Designing a nanobody against a Litoribrevibacter flavodoxin

An aspartate in a surface loop of Litoribrevibacter flavodoxin, a small electron-carrying protein, was the polar landmark of this binding site. Beside it ran a helix with exposed hydrophobic side chains, and a second helix presented charged ones. The binder was a nanobody of 126 residues. All structures and outcomes here are model predictions, and experiments might tell a different story.

Target sequence: MANITVVYGSVRGNAKTVAETATQLLNTLGHKAELVENPTAALLQSPEMDALLICTSTTGQGDIPQNLVGLYIDIQDKFPMMTNKKAGIIALGDSSYPNFCGAGEKFEELMYELQCGSVSRVTVDATETTQPMADAEPWLKEWATTL

Starting nanobody: QVQLQESGGGLVQAGGSLRLSCAASERLSSSEYMGWFRQGPGKEREFAAAINISTGNTYYADSVKGRFTISRDNDKNTVYLQMNSLKPDDTAVYYCAALPAPSSDEEERRKRRVYWGQGTQVTVSS

Structure prediction before any mutation:
Amino acid sequence: MANITVVYGSVRGNAKTVAETATQLLNTLGHKAELVENPTAALLQSPEMDALLICTSTTGQGDIPQNLVGLYIDIQDKFPMMTNKKAGIIALGDSSYPNFCGAGEKFEELMYELQCGSVSRVTVDATETTQPMADAEPWLKEWATTL
Amino acid sequence: QVQLQESGGGLVQAGGSLRLSCAASERLSSSEYMGWFRQGPGKEREFAAAINISTGNTYYADSVKGRFTISRDNDKNTVYLQMNSLKPDDTAVYYCAALPAPSSDEEERRKRRVYWGQGTQVTVSS
Repeated sequence: MANITVVYGSVRGNAKTVAETATQLLNTLGHKAELVENPTAALLQSPEMDALLICTSTTGQGDIPQNLVGLYIDIQDKFPMMTNKKAGIIALGDSSYPNFCGAGEKFEELMYELQCGSVSRVTVDATETTQPMADAEPWLKEWATTL
Repeated sequence: QVQLQESGGGLVQAGGSLRLSCAASERLSSSEYMGWFRQGPGKEREFAAAINISTGNTYYADSVKGRFTISRDNDKNTVYLQMNSLKPDDTAVYYCAALPAPSSDEEERRKRRVYWGQGTQVTVSS
């Protein structure tokens, strides 16, 4: 059992829905997962948090969605080390655009810079599915076994 | 190192408006994001608004969305925060922030940090 913080960044609500469903699945799998609406850099340093799951879209210009820009800047300011913690990223994108998983890539790079103990990312292509959680679910189940 | 100077704070009645300015000592294009954070009495500094300098995209905290508008003037190296429909809960010191543009040089990326202004007080009376 791991204490998991779930955060999301959404353009049109899809990443929020994925984050809510992922939180429920992780709890069903025997973890303690909590969705946090307005995360801060201090949350990443909490001794009660074992893992961070980031569910994020990318804007059409390859940028970070609105809910996560504040966190992205806050992390760069406070540099909260995540030594021995695990990070997972569910990146939602539209492959008809270049750099369609740019937000996920930016957060993945940050997790490595914070010395996160492991970082894993799955990409879900919005052009290929109407049910992005179904595409992410096999990865999420496997990721949950590593916690 | 960029220097940031805020102005435009003050005392205003609830429902009123203020416009904050943040003048940068360098071109705005030296930054990936510029924006505003605020710190109310007894609270931690929190995000209010940001603009991505290269794309022009704007971002807002839920508590200010629809009431605050961030904008910029590249020629004046200045970022603005138009604050409308002000509430007593908006009372805070407002800090301008700049996140430098990412560098392909790994050494410079590791030195990347947020730059802050000195802050400007906004007080909203009921």

Residues are numbered sequentially along each chain, not by an antibody convention. In the starting model, binder Y33, N52 and Y59 hydrogen-bonded to that aspartate, target D63. Binder Y33, F37, F47, L99 and V114 covered the target helix from V69 to D77, while binder E32 and R109 formed salt bridges with target K106 and E109, respectively. Each new design was made from, and compared with, the best one so far, called the working design.

1. Y59->W in CDR2 left predicted binding unchanged. The tyrosine had hydrogen-bonded to target D63 and lain against P65, Q66 and V69. Tryptophan packed against D63, Q66 and V69 and made its hydrogen bond to the backbone of target I64 instead. One large aromatic with a polar group apparently could stand in for another. The starting sequence remained the working design.

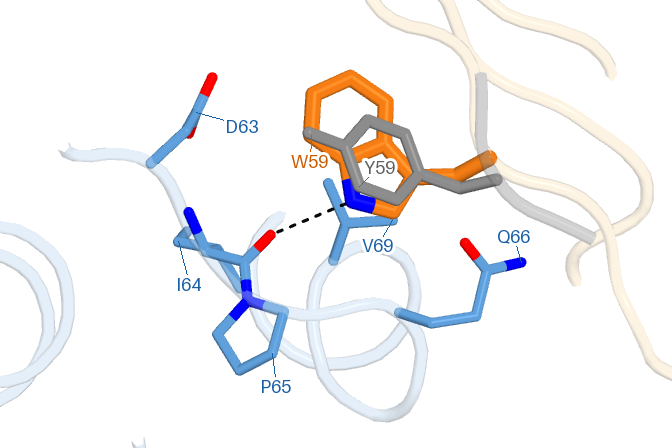
Y59->W beside target D63, I64, P65, Q66 and V69, with the old side chain in gray, the new one in orange and target residues in blue. Here and below, any dashes link polar atoms that lie close in one sampled model; the text counts only contacts that most of the models share.

2. S31->I in CDR1 and E106->R in CDR3 together improved predicted binding. Position 31 made no lasting contact before or after. Binder E106 had also been free, but arginine there formed a salt bridge with target E109 and rested against target Y112. In CDR2, T55 and N57 gained hydrogen bonds to target D63, and Y59 to the backbone of I64. Reversing a negative charge near a target glutamate was a plausible benefit, although neither replacement was tested alone. Both entered the working design.

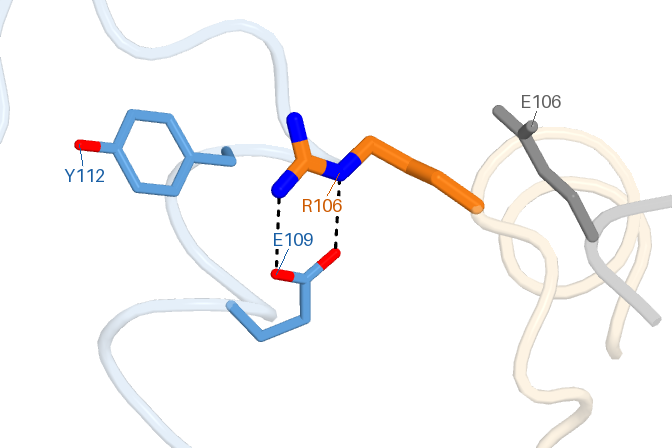
E106->R with target E109 and Y112.

3. R113->M in CDR3 was predicted to be harmless. The arginine had only grazed target Q76, and methionine found no regular partner, so there was probably little to lose. A new hydrogen bond from binder N57 to the backbone of target G60 brought no evident advantage. The working design kept R113.

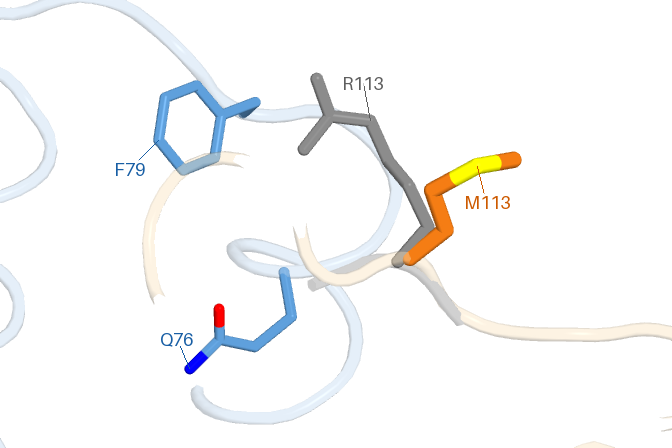
R113->M with target Q76 and F79.

4. T58->P in CDR2 was predicted to boost binding. Threonine and proline both merely brushed target Q66, while binder N52 lost its packing against D63, and T55 and N57 their hydrogen bonds to it. These contacts did not explain the gain. Proline restricts the backbone and may have favored a useful CDR2 shape, but that is conjecture. P58 was carried forward.

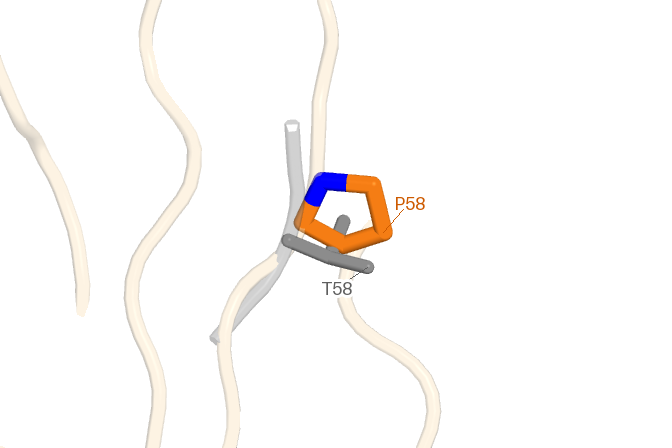
T58->P, with no target residue near enough to be drawn.

5. With P58->Y in CDR2 and R110->I in CDR3, predicted binding was unchanged. Tyrosine at 58 stayed at the fringe of target Q66. Binder R110 had lain against target F79, E113 and Q115 and hydrogen-bonded to the E113 backbone, whereas isoleucine retained only the packing on E113. Binder R106 also lost its partners, but N52 and T55 made new contacts around target Q61 and D63. Gains and losses may have balanced, and neither replacement was kept.

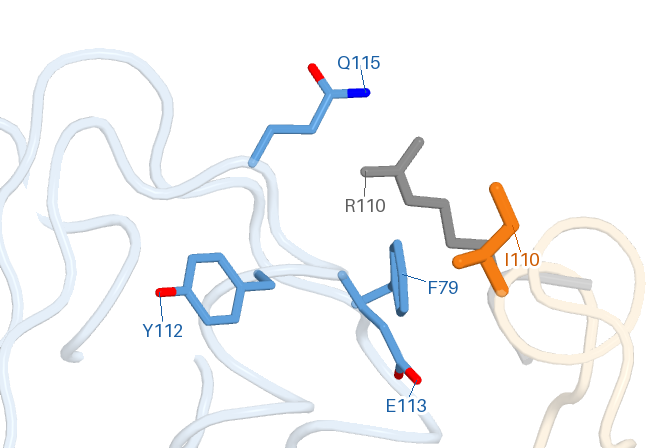
R110->I with target F79, Y112, E113 and Q115.

6. R112->L in CDR3 reduced predicted binding. The arginine had hydrogen-bonded to target Y72, which leucine's hydrocarbon side chain cannot do, and leucine made no other stable contact. Binder R106 and R110 also lost some of their contacts, suggesting that R112 helped to seat this part of the loop. The working design retained arginine.

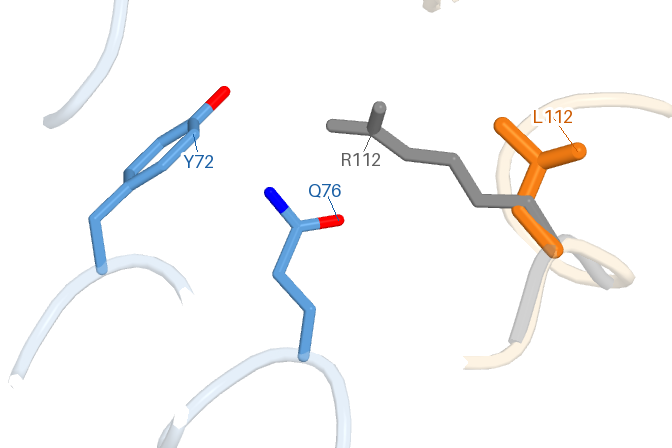
R112->L with target Y72 and Q76.

7. The design with L99->V and R109->H, both in CDR3, was far less likely to bind, by the model. Leucine had lain against target Y72 and Q76, while the shorter valine touched I73 instead. Binder R109 had formed salt bridges with target E109 and E113. Histidine, shorter and mostly uncharged, managed only a hydrogen bond to E113. Binder R106 lost its salt bridge too, though E32 gained contact with target Y72. Either replacement could have driven the decline, and both were discarded.

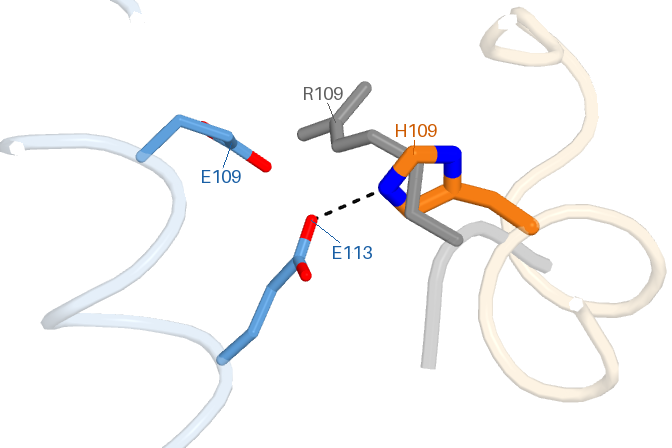
R109->H with target E109 and E113.

8. Y59->L in CDR2, with R109->S and V114->G in CDR3, was predicted to diminish binding sharply. Leucine preserved the packing on target Q66 and V69 but could not hydrogen-bond to D63. Serine lost the salt bridges to target E109 and E113. Glycine gave up valine's fit against target I73, Q76 and D77, keeping only a faint touch on Q76. New contacts elsewhere, including a salt bridge from binder R45 to target D74, did not make up the loss. With separate regions disturbed at once, the blame could not be divided. The working design stood.

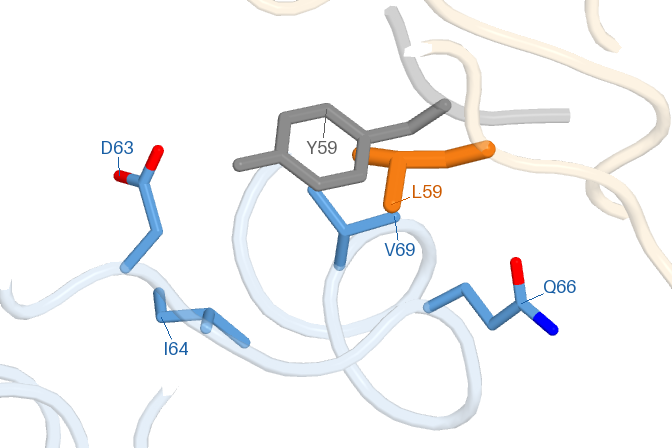
Y59->L with target D63, I64, Q66 and V69.

9. K111->R in CDR3 made no appreciable difference to predicted binding. Neither side chain engaged the target consistently, and the positive charge was conserved, which fitted the neutral result. Lysine stayed in the working design.

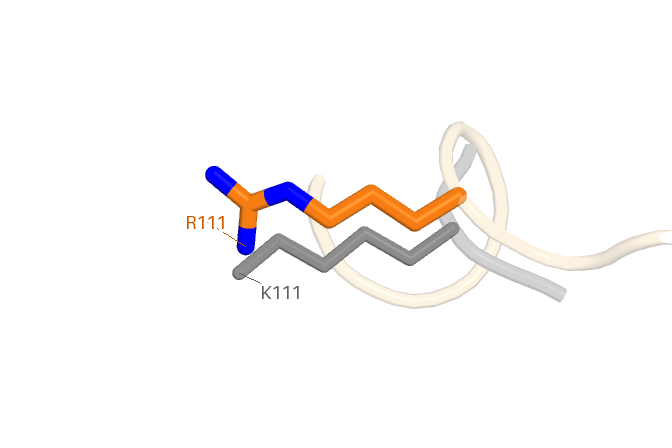
K111->R, with no target residue within drawing range.

10. Y33->F in CDR1 and L99->R in CDR3 were predicted to be very harmful as a pair. The model could not place this nanobody reliably, so no new contacts could be read. Phenylalanine lacked the hydroxyl that had bonded to target D63, and arginine put a long, charged group where leucine had fitted against target Y72 and Q76. Both were plausible causes, and neither was adopted.

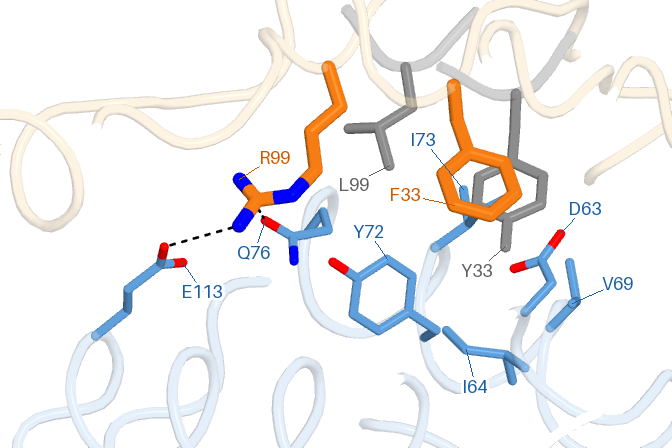
Y33->F and L99->R with target D63, I64, V69, Y72, I73, Q76 and E113.

11. After N52->T in CDR2 and R109->D in CDR3, predicted binding was greatly reduced. Threonine maintained asparagine's hydrogen bond to target D63. Aspartate, however, put a negative charge close to target E109 and E113, where arginine had made salt bridges, and binder R106 lost its own bridge. Repulsion was the likelier explanation, though the paired replacements left that unproven. The design was set aside.

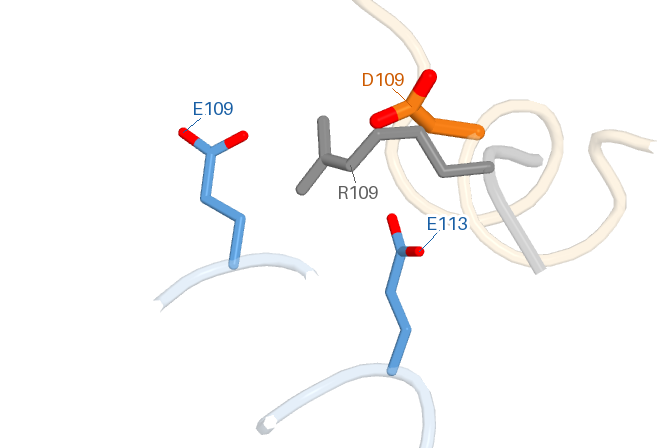
R109->D with target E109 and E113.

12. Combining Y33->F in CDR1 with N52->T and N57->L in CDR2 made the nanobody much less likely to bind, by the model. Phenylalanine still covered target V69, Y72 and I73, but the hydrogen bond to D63 was gone. This time threonine at 52 also lost hold of D63, and leucine at 57 gave up asparagine's hydrogen bond to target Q61 and only skimmed D63. Hydrophobic packing apparently could not make up for stripping polar partners from this loop. None of the three was retained.

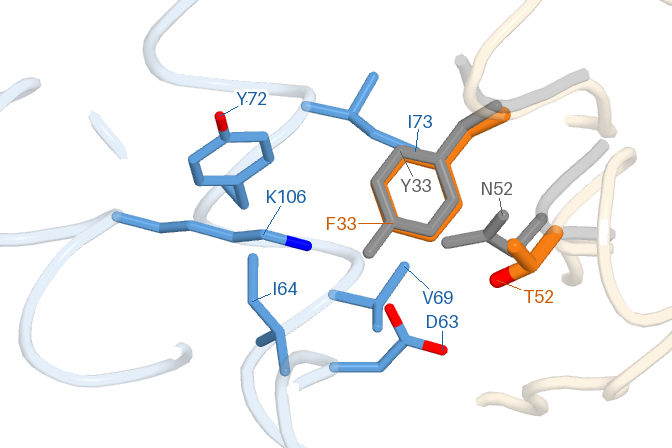
Y33->F and N52->T with target D63, I64, V69, Y72, I73 and K106.

13. Y33->I alone was predicted to diminish binding. Isoleucine still met target V69 and Y72, but lost both the packing on I73 and the hydrogen bond to D63. Binder E32 gained a hydrogen bond to Y72, while R106 and R110 lost contacts. This single replacement showed that the model preferred tyrosine, probably because it served the hydrophobic helix and the acidic loop together. Y33 stayed.

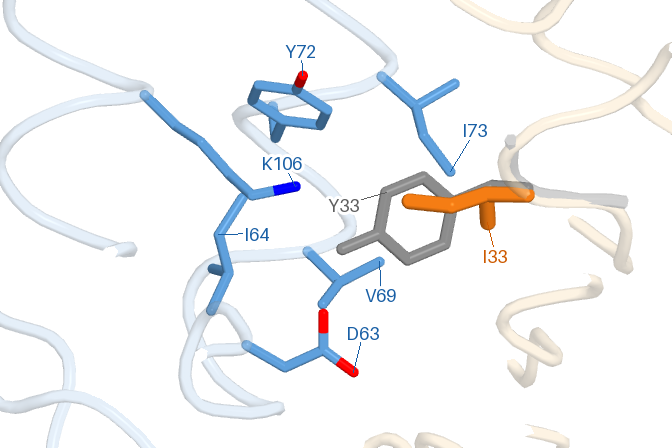
Y33->I with target D63, I64, V69, Y72, I73 and K106.

14. N57->S in CDR2, with E108->R and K111->R in CDR3, improved predicted binding. Serine exchanged the hydrogen bond to target Q61 for a glancing contact, and position 108 remained without a partner. Unlike in design 9, R111 now hydrogen-bonded to the backbone of target D77 and lay against F79. Binder Y33 added packing on target D63, while R109 lost its bridge to target E113, and R106 and R110 lost some packing. Since K111->R had been neutral alone, its companions may have helped it reach the target, or contributed in their own right. All three joined the working design.

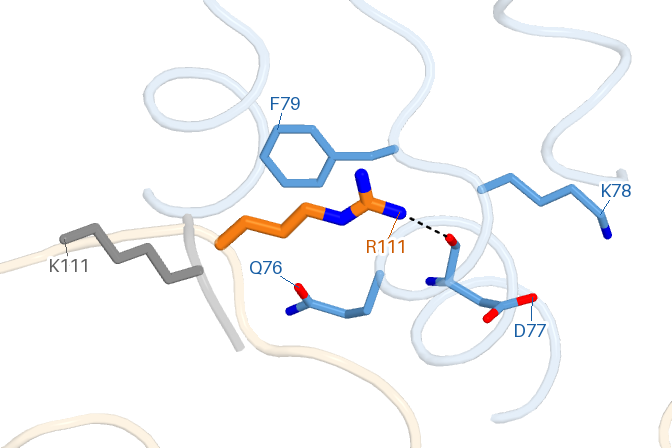
K111->R with target Q76, D77, K78 and F79.

15. R111->Y was predicted to be harmful. Tyrosine reproduced neither the hydrogen bond to the target D77 backbone nor the packing on F79, and the return of the salt bridge from binder R109 to target E113 did not compensate. An aromatic ring seemed a poor substitute for arginine's flexible reach and charged tip. R111 was kept.

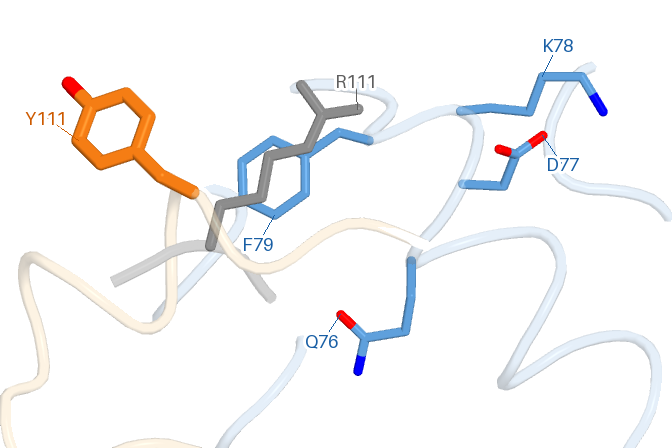
R111->Y with target Q76, D77, K78 and F79.

16. R111->A reduced predicted binding. Alanine lost the contacts with target D77 and F79, and binder Y33 no longer packed against D63. Because a small and a bulky substitute both did worse, the likely cause was the loss of arginine's interactions rather than crowding. The working design was left as it was.

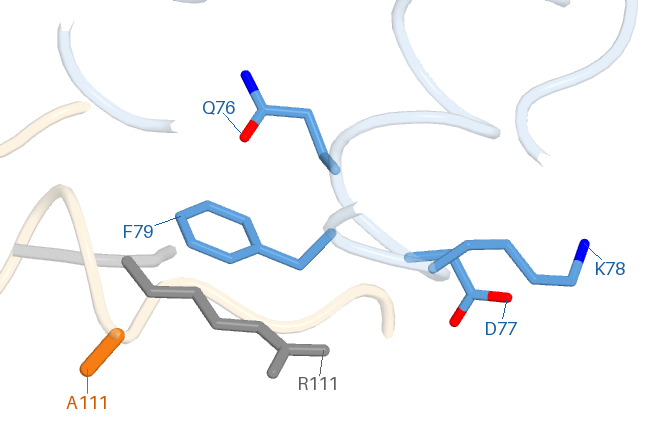
R111->A with target Q76, D77, K78 and F79.

17. Y33->D in CDR1, with R109->Y and V114->Q in CDR3, was predicted to diminish binding severely. No trustworthy arrangement of the complex emerged, so explanations rested on the former contacts. Aspartate would have brought negative charge near target D63 and removed the ring covering V69, Y72 and I73. Tyrosine at 109 could not form the salt bridge to target E109, and glutamine put a longer, polar side chain where valine had fitted against target I73, Q76 and D77. The replacements were not carried forward.

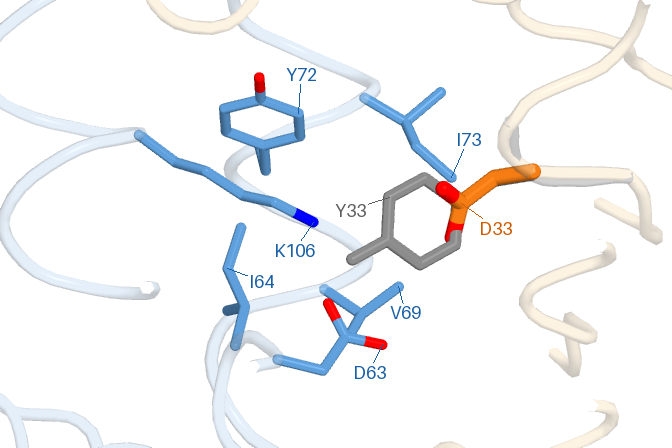
Y33->D, laid onto the working design's pose, with target D63, I64, V69, Y72, I73 and K106.

Design 14 was the best overall, with a confidently modelled interface and predicted binding greatly improved over the start. It carried S31->I, N57->S, T58->P, E106->R, E108->R and K111->R.

Final nanobody: QVQLQESGGGLVQAGGSLRLSCAASERLSSIEYMGWFRQGPGKEREFAAAINISTGSPYYADSVKGRFTISRDNDKNTVYLQMNSLKPDDTAVYYCAALPAPSSDRERRRRRRVYWGQGTQVTVSS

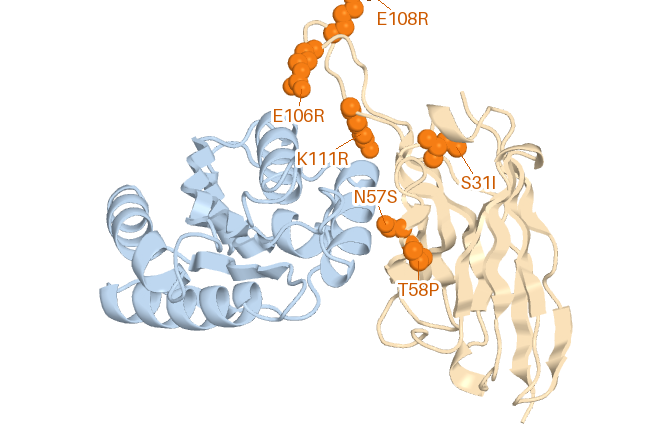
The final complex, with the target in pale blue, the binder in pale orange and side chains that differ from the start as orange spheres.

The predictions favored a binder that paired hydrogen bonding at target D63 with hydrophobic cover of the neighboring helix. Binder Y33 did both, supported at D63 by N52 and Y59, and tryptophan was tolerated at 59. Binder F37, F47, L99 and V114 supplied nonpolar surfaces along the helix, and R45 and W116 engaged target D77, although the separate worth of these residues was not tested. Proline was preferred to threonine at 58.

In CDR3, the model favored arginine at 112 for target Y72 and, in the final background, at 111 for the D77 backbone and F79. Arginine also appeared to suit position 109, opposite the target's E109 and E113: every design that replaced it fared much worse, though always with other replacements present. The predictions argued against removing the polar partners of D63, placing acidic side chains beside the target's carboxylates, and shrinking the helix-facing side chains or making them polar.